Mutations in a nanobody against a Chitinophaga thioredoxin domain-containing protein

The starting design was a nanobody of 114 residues, modelled against a thioredoxin domain-containing protein from Chitinophaga with all three CDR loops and part of its framework in contact. All structures and outcomes here came from prediction, not from binding measurements.

Target sequence: MRRWMFLLMCLPSLLKAQTNTNTNTNTPPYKQYSIISPAPLTLYDGHTFSKNDLPRNKPVIVFLFSVECDHCAHMTEEIIKNIGQFKNATLLMVTPFKLDRMKAWYDEYHIGNYPNIIMAAEPTRQIVYYYDLKNFPGVYIYDKKHKLVADYEGTVKLETLLKHL

Starting nanobody: QVQLVESGGGLVQAEGSLRLSCLVSGDISNYFAIGWYRQAPGKQREFVARIIGSSITEYADSVRGRFTISKDNSKKTLYLQMGSLQPEDTAVYYCRLYDDDDYWGQGTQVTVSS

The predicted pose of the binder on its target:
Amino acid sequence: MRRWMFLLMCLPSLLKAQTNTNTNTNTPPYKQYSIISPAPLTLYDGHTFSKNDLPRNKPVIVFLFSVECDHCAHMTEEIIKNIGQFKNATLLMVTPFKLDRMKAWYDEYHIGNYPNIIMAAEPTRQIVYYYDLKNFPGVYIYDKKHKLVADYEGTVKLETLLKHL
Amino acid sequence: QVQLVESGGGLVQAEGSLRLSCLVSGDISNYFAIGWYRQAPGKQREFVARIIGSSITEYADSVRGRFTISKDNSKKTLYLQMGSLQPEDTAVYYCRLYDDDDYWGQGTQVTVSS
């Protein structure tokens, strides 16, 4: 069920009273639908990947990052250093930068060594709008049924992420 | 418990070819990632190639265009076709299956002589 409603026509006095009921459309799509972004993603070799390609019955951590963000780099390093603690989850790391910039990050961090990490580019920025991301990194945690259970923007401690797994 | 057995390694001259096989004791059609890794003497193990889901492939930059990963679900076998081999490709090659569990083979030696 939607947790808000559109205002109906023909209620001028209600508009004047500022009771634009909390039915507004300000809820970001990711909270409204509670599903992983449906945006098509581009993997290292140009293959299209989508949420339907993710392992079933595993939690997913969506890590939306900028290749120019120091906090994103630090979080990536901490995840890799502690990758064994994430073995029961899929880490979907997505950047809205161009594929060649994503490839540079992939190579720098040796992402192929970590089978539970999927790194992708989404240069059309649909994923940024889906999550209404204001500040990198964005972190969105999904349970094994791929329903949203937590979301964070900016630096978050790994202990906080792990408690959802 | 799944077991993985690599074969097809050996000694080959530079510019030569080899085909590695990894026979799996169980079904391979539903694993999230299946792939090949390698470790040269004195070096860390490194990614070579993987299949994600049913058919999506990724390659390390050092092997792209020279190596081809494939699988045959009915034969429960993962393959690595290696072409244009160079001495730098000398390593023990391991197959890996990943999903809820993480399985490794024991490896097969590939030696490329100049």

Numbering ran sequentially along each chain, not by an antibody scheme. CDR2 lay against the target's Asp45, His47, Tyr106, Ile117 and Ile118, while Phe32 of CDR1 rested on the target's Leu54, Pro55 and Ile118. CDR3 reached the target's Lys58, Lys87, Pro115 and Asn116, and the framework met the target's Tyr44, Asp45, Gly112 and Asn113.

The first variant combined E58Q in CDR2 with Y98R in CDR3. Glu58 had leaned on the target's Tyr106 and hydrogen-bonded to it. Tyr98 had bonded to the target's Lys87 backbone while covering Pro115 and Asn116. The pair was expected to hurt badly. No reliable binding pose emerged, so neither mutation could be singled out, and the starting design remained the running best.

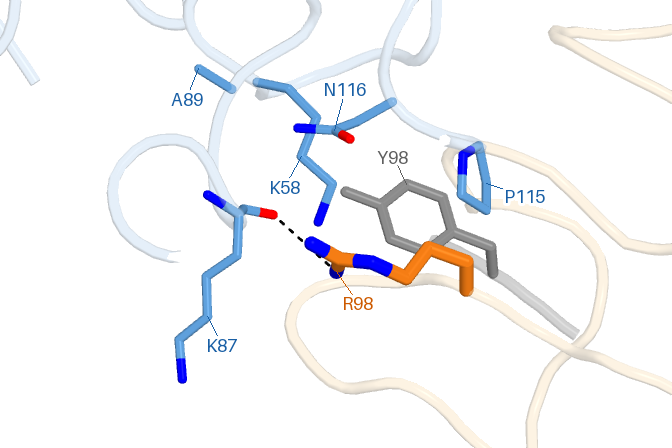
Y98R near the target's Lys87, Pro115 and Asn116, with the old side chain gray, the new one orange and target residues blue. Dashes in these pictures mark polar contacts in a single prediction; some don't hold up in repeat predictions, and the text doesn't count them.

Y59H changed a CDR2 residue whose backbone hydrogen-bonded to the target's Asp45. It was expected to make little difference and was not kept. His59 retained that bond and added another to Asp45. Elsewhere, the binder's Ile56 reached the target's Asp53, while framework Phe47 stopped packing against the target's Asn113. Gains and losses may have cancelled.

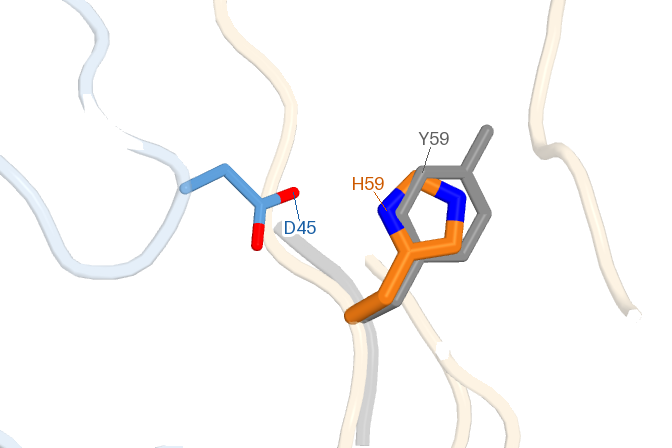
Y59H beside the target's Asp45.

Next came I56V with Y98N. Ile56 in CDR2 had rested on the target's His47, and Tyr98 on its Pro115 and Asn116. These mutations were expected to hurt severely, and the nanobody could not be placed with confidence. Both shortened a contacting side chain, so lost packing was a plausible cause.

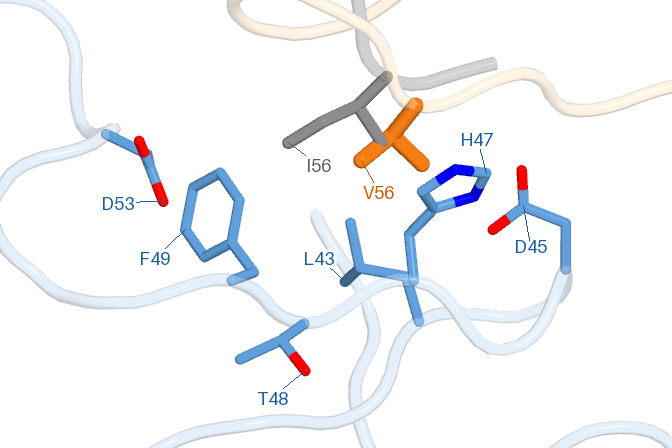
I56V among the target's Leu43, His47, Phe49 and Asp53.

E58V alone replaced the glutamate that bonded to the target's Tyr106. It was expected to hurt a great deal. Val58 only grazed the target's Leu43, Asp45 and Tyr106, and the binder's Arg50 traded its bond to the target's Ile117 backbone for one to Gly112. A short nonpolar side chain cannot replace a carboxylate's hydrogen bond, and that loss probably unsettled CDR2.

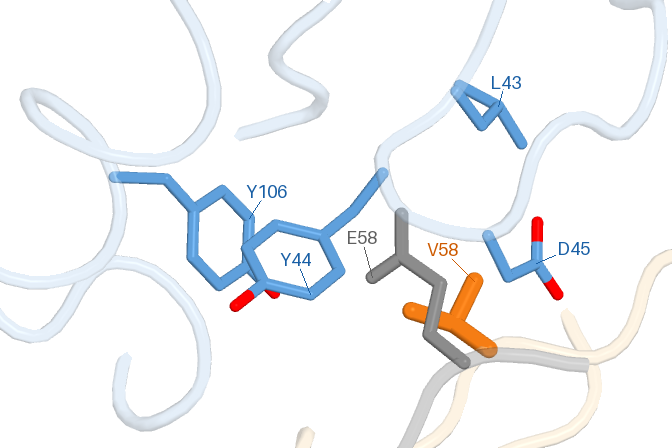
E58V with the target's Leu43, Tyr44, Asp45 and Tyr106.

I56L and R96E were tried together. Ile56 had touched the target's His47, and Arg96 in CDR3 had lain against the target's Pro115. The combination was expected to hurt heavily and gave no dependable pose. Reversing a charge was the more drastic chemical change, but its effect could not be separated from that of reshaping position 56.

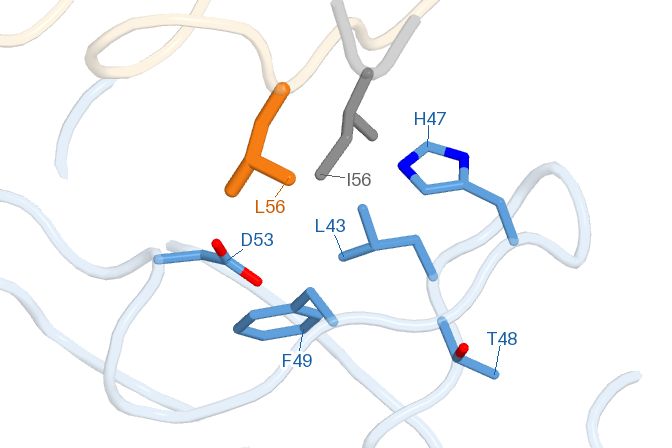
I56L near the target's Leu43, His47, Phe49 and Asp53.

I52L moved the branch point of a CDR2 side chain that sat against the target's Ile118. It was expected to help, and this variant became the running best. Leu52 itself only brushed the target's Leu43, but the binder's Ala33 now met the target's Pro115, and Ile56 met the target's Phe49. The benefit may have come from letting neighbouring residues settle closer.

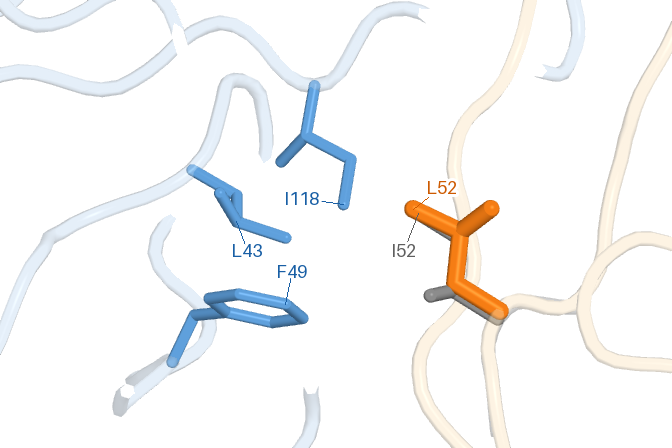
I52L with the target's Leu43, Phe49 and Ile118.

With Leu52 in place, R50I was paired with Y98L. Arg50 in CDR2 had hydrogen-bonded to the target's backbone at Tyr114 and Ile117, as Tyr98 had at Lys87. The pair was expected to hurt greatly, and the model found no convincing placement. Neither new side chain could form hydrogen bonds, which may have cost the binder its hold on the target's backbone.

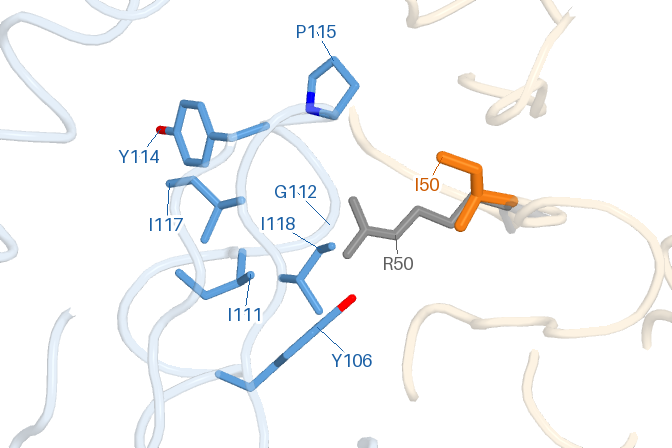
R50I, laid onto the earlier design's pose, near the target's Gly112, Tyr114 and Ile117.

T57P and E58S altered adjacent CDR2 residues. Thr57 had bonded to the target's His47 through both backbone and side chain, and Glu58 to the target's Tyr106. This variant was expected to hurt badly, and its pose was uncertain. Serine was probably too short to stand in for glutamate, in line with E58V, though proline's share was unknown.

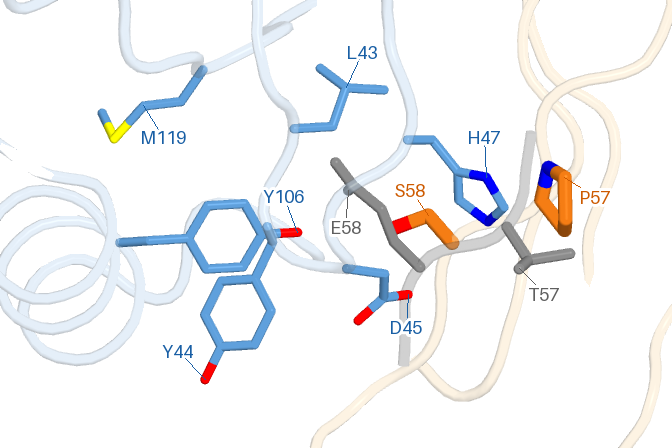
T57P and E58S near the target's Tyr44, Asp45, His47 and Tyr106.

T57H changed only the threonine that bonded to the target's His47. The mutation was expected to hurt sharply. With no trustworthy pose, there were no new contacts to read. An imidazole ring may simply have been too bulky beside the target's own histidine.

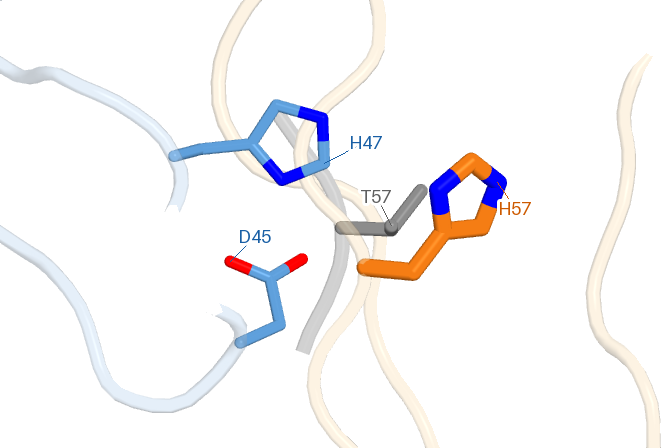
T57H beside the target's Asp45 and His47.

Y59H returned, now with D101G in CDR3. Tyr59 had made its backbone bond to the target's Asp45, while Asp101 had no lasting target contact. Together they were expected to help, and both joined Leu52 in the running best. His59 again added a bond to Asp45, Glu58 gained contact with the target's Tyr44, and Gly101 had no steady partner. Since Y59H alone had been neutral in the starting design, the gain might have involved Leu52, or the altered charge and flexibility of CDR3.

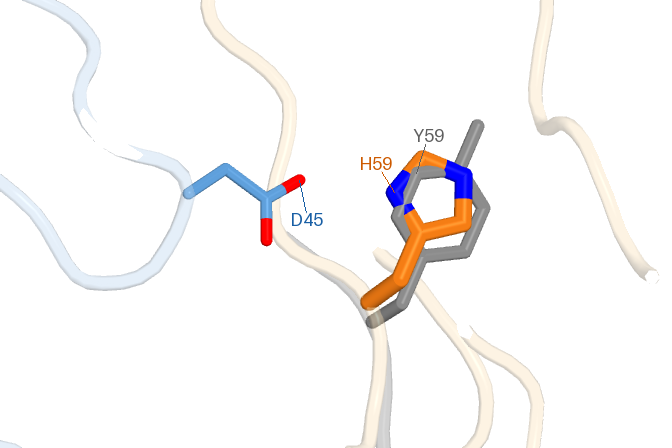
Y59H and the target's Asp45.

The next variant carried H59N and Y98R. His59 had bonded to the target's Asp45, and Tyr98 had spanned the target's Lys87, Pro115 and Asn116. The pair was expected to hurt severely. Asn59 preserved the Asp45 bonds, but Arg98 kept only the Pro115 contact, and the binder's Phe47 lost its backbone bond to the target's Asn113. The contacts pointed toward position 98 in this setting, without isolating it.

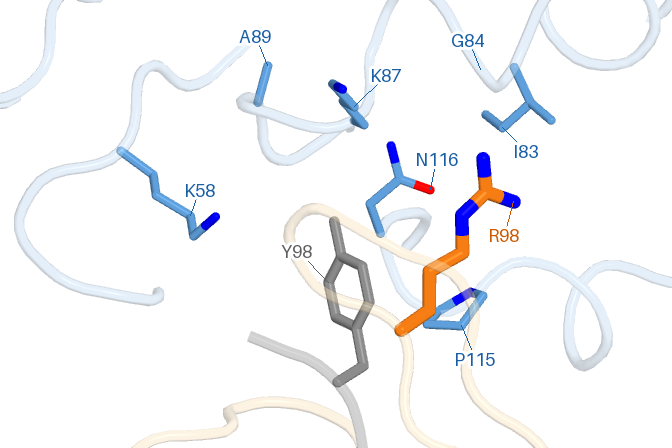
Y98R among the target's Lys58, Lys87, Pro115 and Asn116.

F32I was combined with R50K. Phe32 had nestled among the target's Phe49, Leu54, Pro55 and Ile118, and Arg50 had bonded to the target's Tyr114 and Ile117 backbone. These mutations were expected to hurt greatly. Ile32 lay against the target's Pro55, Lys58 and Asn116, while Lys50 made only glancing contacts. Losing the aromatic ring, the arginine's bonds or both could have been responsible.

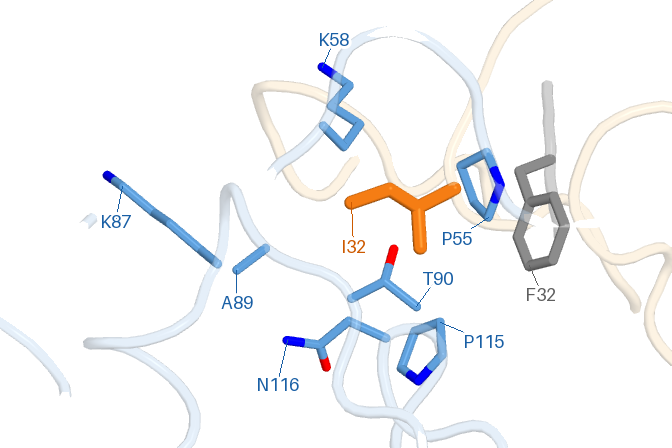
F32I near the target's Pro55, Lys58 and Asn116.

F32Y and E58R followed. Phe32 had occupied the same hydrophobic patch, and Glu58 had touched the target's Tyr44 and bonded to its Tyr106. The variant was expected to hurt heavily, and no reliable complex was obtained. A longer, oppositely charged residue at 58 was a likely cause, although the added hydroxyl at 32 could also have contributed.

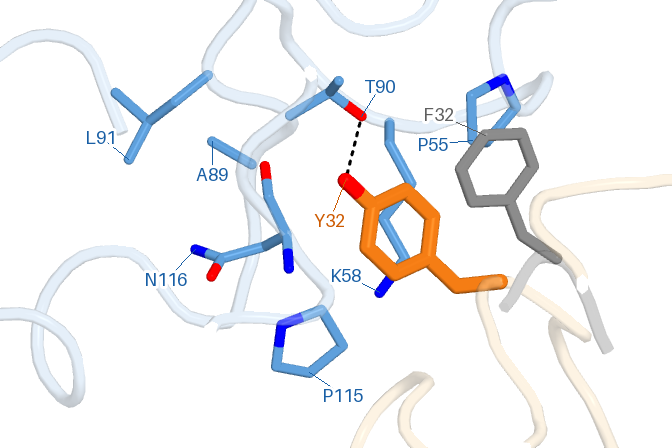
F32Y with the target's Pro55, Lys58, Thr90 and Asn116.

Y98L was then made alone, replacing the tyrosine that bonded to the target's Lys87 backbone and covered Pro115 and Asn116. It was expected to hurt a great deal. Leu98 kept the packing but lost the hydrogen bond, suggesting that nonpolar contact was not enough here.

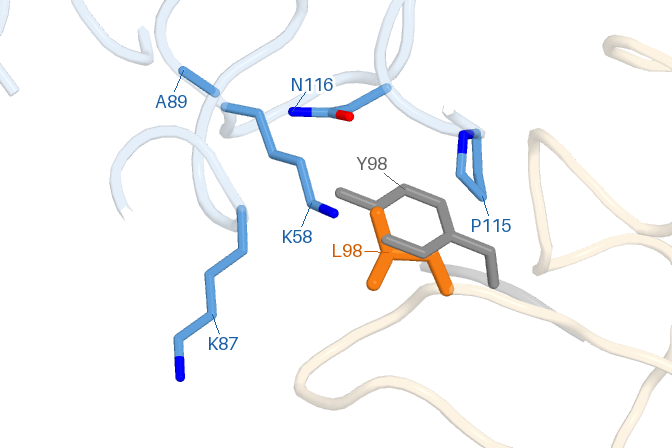
Y98L beside the target's Lys87, Pro115 and Asn116.

Y98S put a small polar residue in place of that same tyrosine. It was expected to hurt, though less than leucine had. Ser98 touched only the target's Pro115. Its hydroxyl presumably sat too near the binder's main chain to reach the target's Lys87, so length seemed to matter along with polarity.

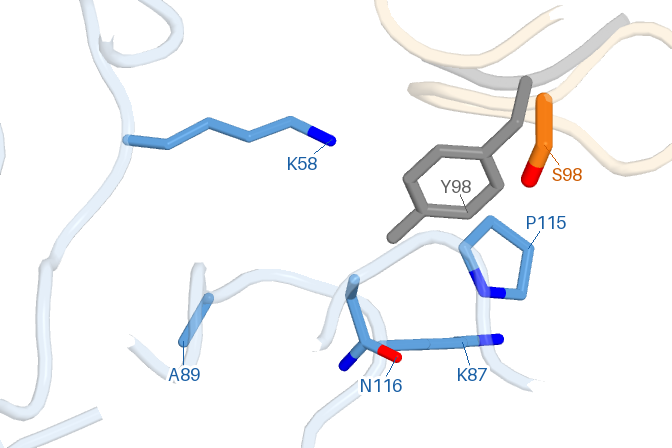
Y98S beside the target's Lys87, Pro115 and Asn116.

T57P and Y98R were next brought together. In the running best, Thr57 had bonded to the target's His47, and Tyr98 still held the target's Lys87, Pro115 and Asn116. The pair was expected to help, and both were carried forward. Pro57 lay against His47 and formed a backbone bond to it. Arg98 bonded to the Lys87 backbone and rested along Lys87 and Pro115. In CDR1, Asn30 gained the target's Arg56, while Phe32 left the target's Phe49 and Ile118 and met Lys58. Each mutation had appeared in poor variants with other partners, so their value probably depended on context. Proline may have stiffened CDR2 in a pose that let arginine reach the target's backbone.

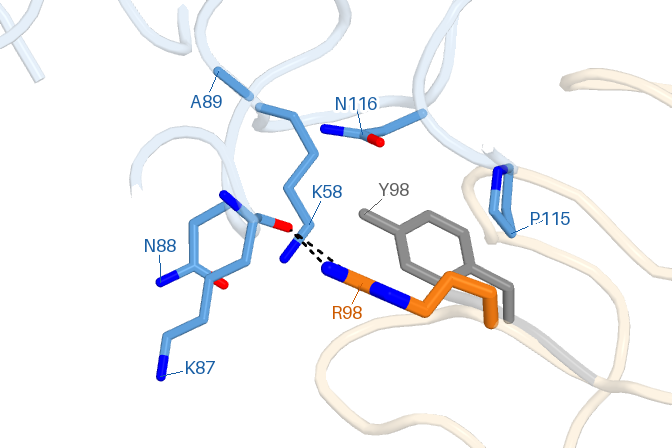
Y98R with the target's Lys58, Lys87, Asn88 and Pro115.

Y31S and R50H were made on that running best. Tyr31 in CDR1 had only skimmed the target's Pro55, while Arg50 had bonded to the target's Tyr114 and Ile117 backbone. The pair was expected to leave binding about unchanged and was not adopted. Ser31 still skimmed Pro55, and His50 lost the backbone bonds, only brushing the target's Tyr106 and Gly112. A new bond from Glu58 to the target's Tyr44 backbone may have compensated, but the contacts did not fully explain the tolerance.

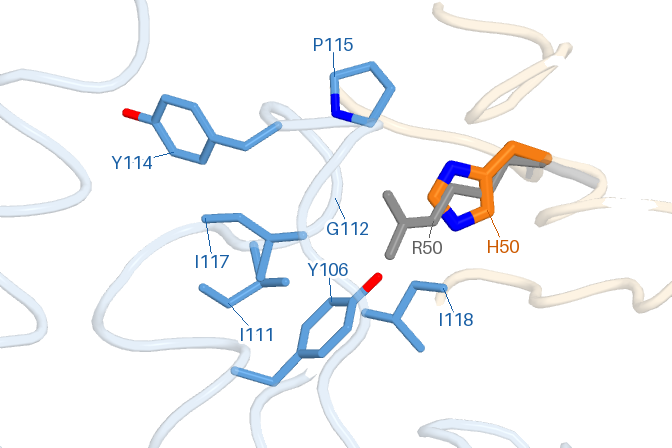
R50H near the target's Tyr106, Gly112, Tyr114 and Ile117.

The best design overall carried I52L, T57P, Y59H, Y98R and D101G. It was predicted to be far better than the start, with a confidently modelled interface.

Final nanobody: QVQLVESGGGLVQAEGSLRLSCLVSGDISNYFAIGWYRQAPGKQREFVARILGSSIPEHADSVRGRFTISKDNSKKTLYLQMGSLQPEDTAVYYCRLRDDGDYWGQGTQVTVSS

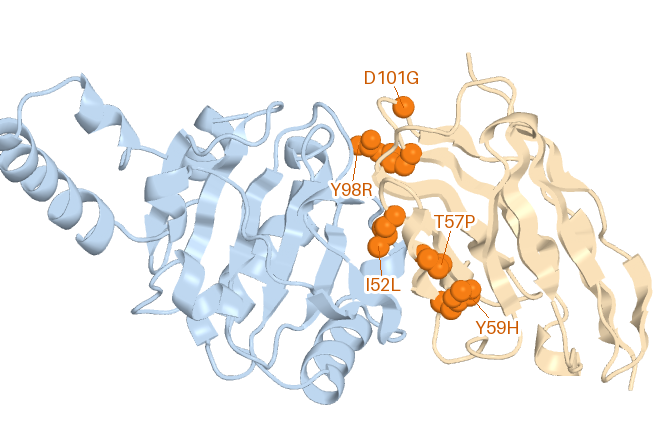
The final complex, with the target pale blue, the binder pale orange and side chains that differ from the start as orange spheres.

Against this target, the predictions favored glutamate at binder position 58, bonded to the target's Tyr106. Every variant that replaced it fared far worse, although only valine was tested alone. At position 98 they favored a long hydrogen-bond donor able to reach the target's Lys87 backbone while lying on Pro115. Tyrosine served, arginine did so only alongside Pro57, and leucine and serine were disfavored.

In the rest of CDR2, the predictions favored leucine at 52 near the target's Leu43 and Ile118, and a compact residue at 57 against its His47: threonine, or proline with Arg98, but not histidine. His59 facing the target's Asp45 was favored in company with Gly101. The binder's Phe32, Ile56 and Arg96 supplied packing and seemed safest left alone, though they were changed only in pairs. Arg50 held the target's backbone but was not indispensable, since histidine was tolerated alongside Ser31. Above all, the predictions argued against short or nonpolar side chains at 58 and 98, and against judging a mutation from a single combination.